User: A cysteine lies in a strand of the site I'm looking at, on DNA primase from Pseudovibrio, possibly just one domain of it. What does this surface want from a nanobody?

Target: MRRRFKPKPRIAFQRVARSALLHGDAICRQWLPGGKLSGSEYSVKNPRRMDRRAGSFKINIDTGLWCDFATGEGGRDFISLGAYLFSLSQKQAACNLADMIGVDAYE

Starting binder: ELQLVESGGGLVQAGGSLTVSCAASGFTFSDYYMHWSRQAPGKERELVATIDNDGNALHADTVKGRFTISRDNAKNTLYLQMNSLKPEDTAMYYCARDDGDDGEYDYWGQGTQVTVSG

The predicted pose of the binder on its target:
Amino acid sequence: MRRRFKPKPRIAFQRVARSALLHGDAICRQWLPGGKLSGSEYSVKNPRRMDRRAGSFKINIDTGLWCDFATGEGGRDFISLGAYLFSLSQKQAACNLADMIGVDAYE
Amino acid sequence: ELQLVESGGGLVQAGGSLTVSCAASGFTFSDYYMHWSRQAPGKERELVATIDNDGNALHADTVKGRFTISRDNAKNTLYLQMNSLKPEDTAMYYCARDDGDDGEYDYWGQGTQVTVSG
């Protein structure tokens, strides 16, 4: 008899990413201390590399869009940013972010 | 066939404005991040601005406040509005397609020349 498959809980990626937008400034200051905010743009040296230019790594705190203008690496949300900064899978980054901001990571 | 065709470059005086455009075909434009880069003679190519599928943008410090990247997904067109142009903005301007988060641009246009005098 084939075992009945029960679906595992799914990560609510879009809800976690959207909820993080309420905390964009705080997330950036915690993950990337020492940056400067100008309008929606948080600018900082990239901690993943020897970054000689201040402000080469930028995050839009209202949307989570991020880009390293020295390398062209980037992503669309705070989940991908956390995955990049901390070398995490998207699932791990989403769970860690959800815990940080106090929301349920699961659908 | 995948194509990115830049246009709208030209000669403009310092302090002036110019809009360059990039017409995209051969792929689903709205699925891709898009970028503007530029290359002055003898220099490395420089990323100028990036925009996601939904129109959220970031700009390099060298152009912030003067240049604005935008897109019209219905017309498959990417734009760069350049205001307060300076001689150091003189370069060949390229649009590029980005297929994800790896920072690798997988296709580039042929470029449009912007020359700022004066």

Advisor: Every structure and binding effect here comes from a model, with nothing measured in an assay. Numbering is sequential along each chain, without an antibody scheme.

The binder's CDR2 lies across the target's strands, with its Leu58 against target Leu65, Cys67, Phe69 and their neighbours. In CDR1, binder Tyr33 meets target Arg76 in a loop. Framework Asp61 and Lys64 form salt bridges with target Lys58 and Glu41, respectively.

User: I'm deciding whether to order N56G. Does it bind better or worse than the start?

Advisor: Far better; predicted binding improves sharply, making this the current lead. In CDR2, Asn56 rests on target Thr63, while glycine only grazes that area. Binder Asp52 now hydrogen-bonds to target Thr63 and meets Leu65, and the backbone of binder Ala57 bonds to target Asn60. Glycine's small size and flexibility may let the loop settle.

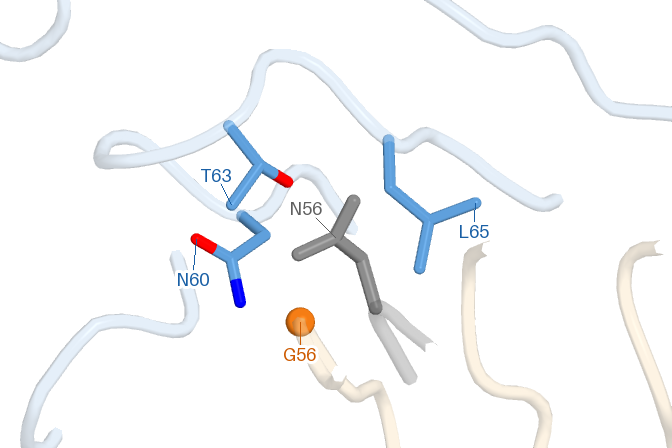
N56G beside target Asn60, Thr63 and Leu65, with the old residue gray, the new orange and the target's blue. Dashes in these pictures mark polar contacts in a single prediction; the text goes by what most predictions agree on, which may be fewer bonds.

User: So if I introduce H59Y, does binding go down?

Advisor: Yes, it drops steeply in the prediction. His59 in CDR2 hydrogen-bonds to target Glu41 through both side chain and backbone. Tyrosine loses those bonds, keeping only the backbone bond to target Lys58, and binder Asp61 ends up near the like-charged Glu41. The larger ring may fit poorly here. His59 stays.

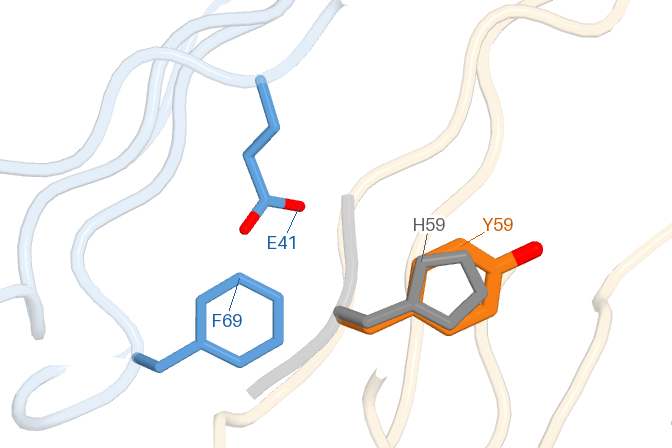
H59Y beside target Glu41 and Phe69.

User: Is Y33F worth pursuing for binding?

Advisor: Not on this design; predicted binding is about unchanged, so Tyr33 stays. Either ring lies against target Leu65 and Arg76. Removing the hydroxyl costs a hydrogen bond to the Arg76 backbone, apparently with little net effect.

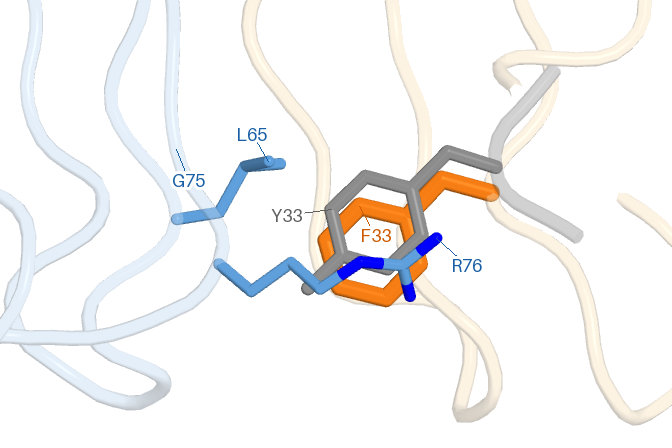
Y33F beside target Leu65, Gly75 and Arg76.

User: Does Y33N with L58D bind better or worse than the current lead?

Advisor: Far worse; predicted binding falls, and neither edit is kept. The variant has no reliable modelled pose. Tyr33 normally covers target Leu65 and Arg76, and Leu58 nestles among target Ile59, Leu65, Trp66, Cys67 and Phe69. Small polar replacements probably sacrifice that packing, though this trial cannot divide the blame.

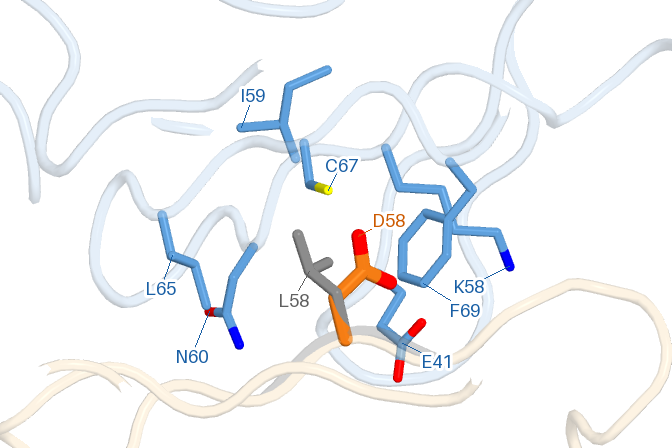
L58D, overlaid on the earlier pose, among target residues including Leu65, Cys67 and Phe69.

User: If I introduce T50I and G103F together, does binding go down?

Advisor: No, it is predicted to go up, and both join the current lead. In CDR2, Thr50 touches target Cys67, whereas isoleucine leans on Leu65, which binder Asp52 leaves. In CDR3, Gly103 makes no lasting contact, but phenylalanine covers target Cys67, Gly74 and Gly75. Glycines leave backbone exposed for a flat ring to lie on. Both edits add nonpolar surface, and this trial alone credits neither.

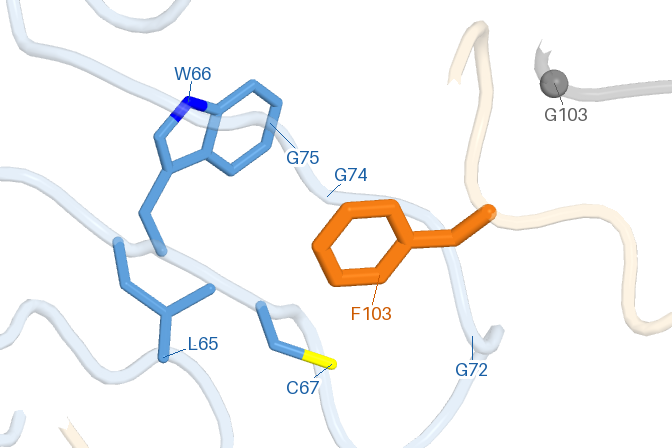
G103F near target Cys67, Gly74 and Gly75, with the old binder overlaid on the new pose.

User: Is L58N worth pursuing?

Advisor: No, it is expected to bind far worse, so Leu58 stays. The model cannot place this variant with confidence. Asparagine is roughly leucine's size, which suggests that the trouble is burying a polar amide against target Leu65, Cys67 and Phe69.

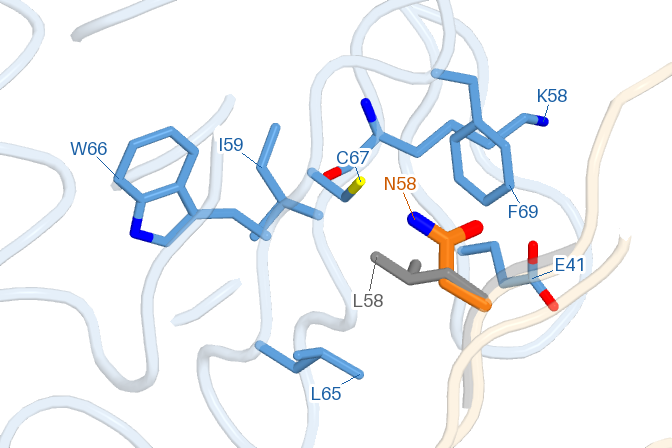
L58N, overlaid on the earlier pose, near target Leu65, Trp66, Cys67 and Phe69.

User: Would D31E bind better or worse?

Advisor: Neither, it's predicted to be about the same, and Asp31 stays. This CDR1 aspartate only brushes target Arg76, and glutamate finds no consistent partner. The position seems peripheral.

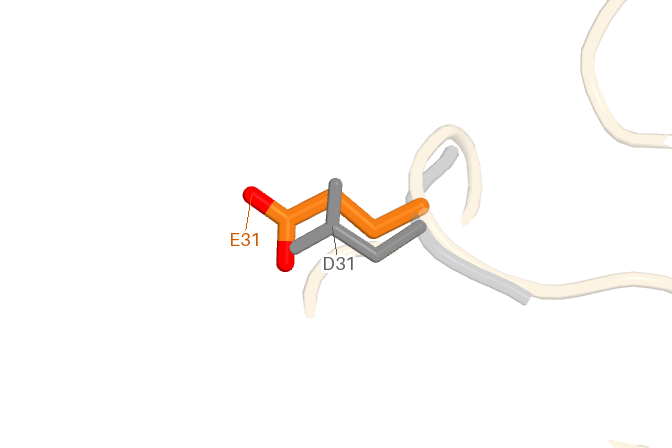
D31E, with no target residue close enough to draw.

User: Does binding go down with Y33W?

Advisor: Yes, it drops in the model, so the edit is left out. Tryptophan keeps tyrosine's contacts with target Leu65 and Arg76 and adds Gly75, while binder Ile50 reaches target Cys67. However, binder Phe103 loses its contact with Gly75, so the two rings may be competing for space.

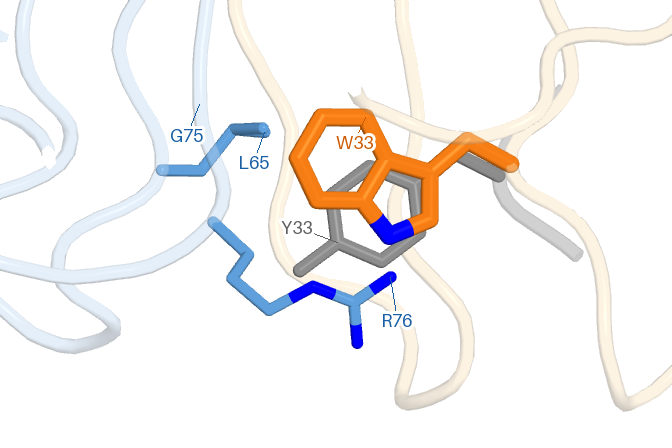
Y33W beside target Leu65, Gly75 and Arg76.

User: Is F103D worth pursuing for binding?

Advisor: No, it is predicted to bind worse. The ring's contacts with target Cys67, Gly74 and Gly75 disappear, and aspartate makes no steady replacement. As a single edit, this supports a contribution from Phe103 itself, probably through covering that uncharged patch. Phe103 stays.

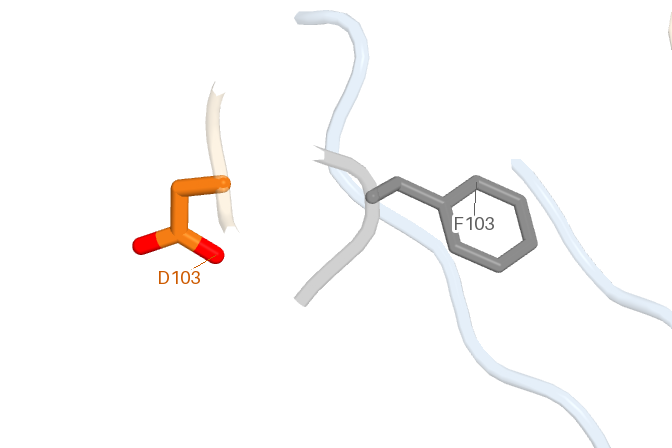
F103D, with the old binder overlaid on the new pose and no target residue close enough to draw.

User: I'm weighing Y33F on the current lead. Better or worse?

Advisor: Better; predicted binding improves, and Phe33 is carried forward. Both rings contact target Leu65 and Arg76, but here tyrosine already lacks its hydrogen bond to the Arg76 backbone. With phenylalanine, binder Asp52 settles against target Thr63 and Leu65, and binder Tyr105 bonds to the backbone of target Gly72. Shedding an unused hydroxyl may help now that Ile50 and Phe103 are present, which would explain why the same edit is neutral without them.

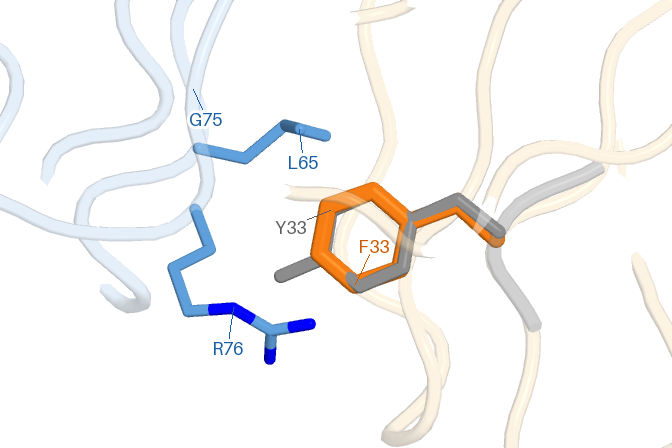
Y33F beside target Leu65, Gly75 and Arg76.

User: So if I introduce L58F, does binding go down?

Advisor: Yes, computed binding drops heavily, and Leu58 stays. No dependable pose emerges. Phenylalanine is hydrophobic too, so the hollow around target Leu65, Cys67 and Phe69 probably selects for leucine's size and shape as well.

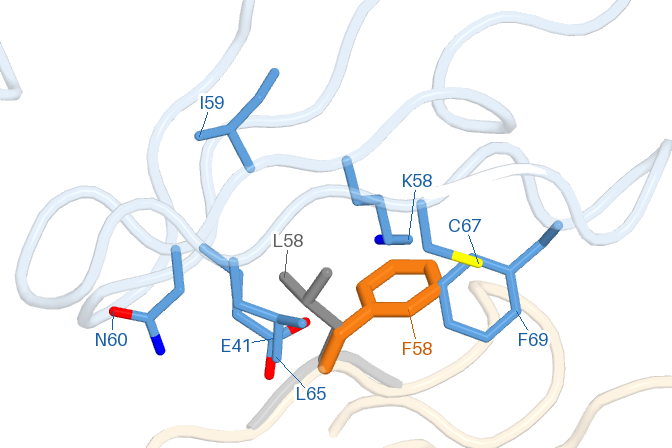
L58F, overlaid on the earlier pose, near target Leu65, Cys67 and Phe69.

User: Is I50T with F103D worth pursuing?

Advisor: No, it binds far worse in the prediction, and neither is kept. Ile50 presses on target Leu65, whereas threonine only skims Leu65 and Phe69. Aspartate again gives up the ring's patch. The binder shifts, and its Asp99 and Asp101 lose their links to target Arg76. The drop exceeds that for F103D alone, hinting that Ile50 matters, although the backgrounds differ.

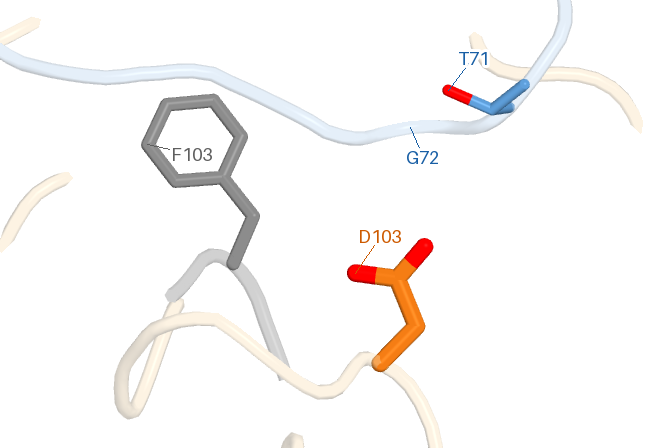
F103D near target Thr71 and Gly72, with the old binder overlaid on the new pose.

User: Would H59F with G100E bind better or worse?

Advisor: Much worse; modelled binding drops, and the current lead stands. Like tyrosine, Phe59 loses histidine's bonds to target Glu41. In CDR3, Gly100 scarcely reaches target Arg76, while glutamate forms a salt bridge with it. But binder Asp101 loses its own bridge to that arginine, and binder Asp99 its backbone bond, so the new pairing looks like an exchange. The edits' effects cannot be separated.

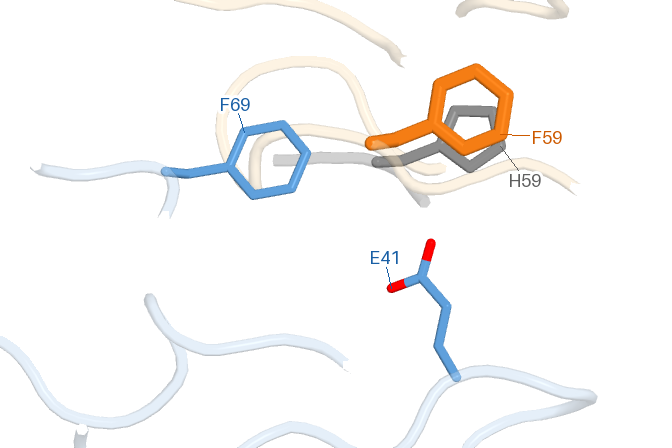
H59F beside target Glu41 and Phe69.

User: Does L58R bring binding down?

Advisor: Yes, the predicted drop is large, so Leu58 stays. The pose is too uncertain to read new contacts. Although target Glu41 is nearby, a long, charged arginine probably suits leucine's mostly nonpolar hollow poorly.

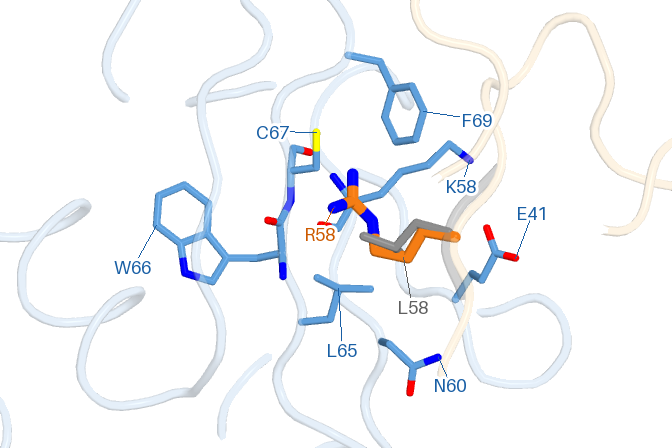
L58R, overlaid on the earlier pose, near target Glu41, Lys58, Leu65 and Phe69.

User: Is D52W worth pursuing?

Advisor: No, it is expected to bind worse, and Asp52 stays. This CDR2 aspartate hydrogen-bonds to target Thr63 and touches Leu65, whereas tryptophan lies against Arg76 instead. Binder Ile50 loses target Leu65, and binder His59 loses its backbone bond to target Lys58. New bonds from binder Lys64 to target Ser38 apparently do not compensate.

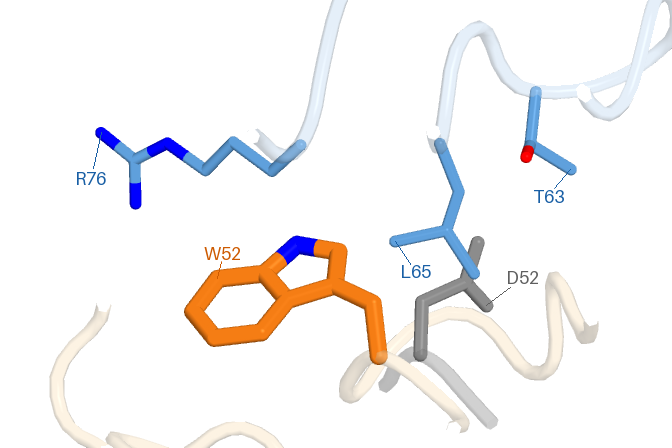
D52W beside target Thr63, Leu65 and Arg76.

User: If I order A57V, does it bind better or worse?

Advisor: Neither; predicted binding is about the same, so Ala57 stays. This CDR2 position bonds to target Asn60 through its backbone, which valine also does. Binder Leu58 loses target Cys67, and binder His59 loses its bonds to target Glu41. The contacts don't explain why that costs so little, and it suggests that those bonds alone cannot account for the preference for histidine.

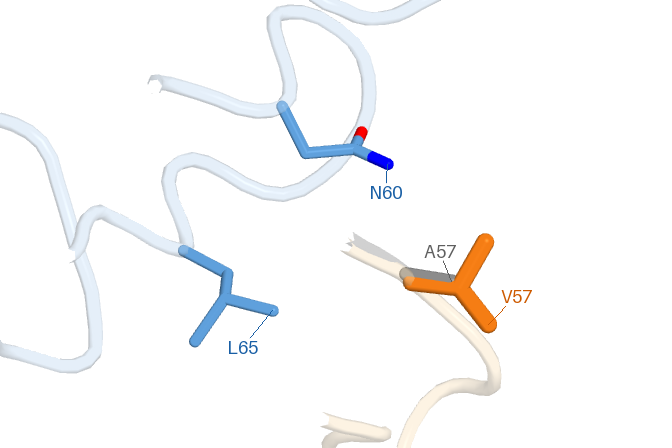
A57V beside target Asn60 and Leu65.

User: If I introduce D52Y and H59K, does binding go down?

Advisor: Yes, it falls a long way in the model, and neither is kept. Tyr52 trades aspartate's bond to target Thr63 for one to the Arg76 backbone, lying against Leu65 and Arg76. Lys59 keeps the backbone bond to target Glu41 but loses histidine's other bonds, and forms no salt bridge. Binder Tyr105 also lets go of target Gly72. Either edit could be responsible.

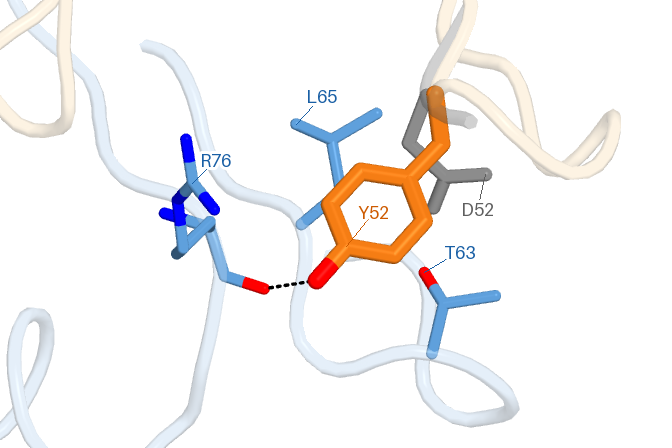
D52Y beside target Thr63, Leu65 and Arg76.

User: Which design ranks highest overall?

Advisor: The one carrying Y33F, T50I, N56G and G103F. It is predicted to bind far better than the start, with a confidently modelled interface.

Its sequence: ELQLVESGGGLVQAGGSLTVSCAASGFTFSDYFMHWSRQAPGKERELVAIIDNDGGALHADTVKGRFTISRDNAKNTLYLQMNSLKPEDTAMYYCARDDGDDFEYDYWGQGTQVTVSG

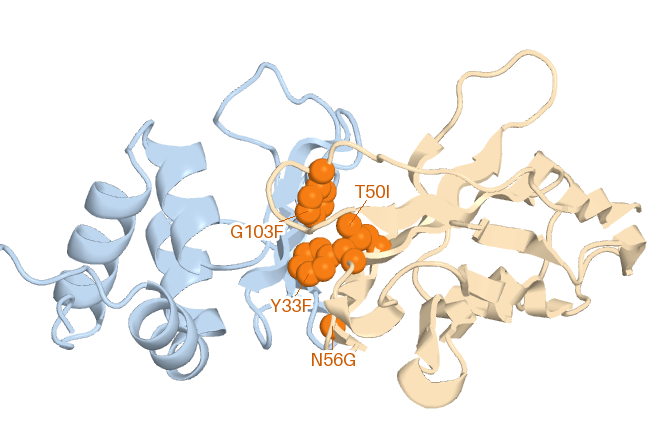
The whole final complex, with the target pale blue, the binder pale orange and side chains that differ from the start as orange spheres.

User: So what does this target want from a binder?

Advisor: The predictions favor well-fitted nonpolar side chains over the target's strands. Binder Leu58 is central, with Ile50 against target Leu65 and Phe103 over target Cys67, Gly74 and Gly75. In that setting, binder position 33 does better with phenylalanine than with tyrosine or tryptophan.

Around that core, they favor binder Gly56, His59 beside target Glu41, and a compact Asp52 bonding to target Thr63. Salt bridges from binder Asp61, Lys64 and Asp101 reach target Lys58, Glu41 and Arg76, though no trial edits them directly. The mild edits at binder positions 31 and 57 change little.

The predictions argue against polar, charged or aromatic replacements for binder Leu58, bulky rings at 52, swapping out His59, and aspartate at 103.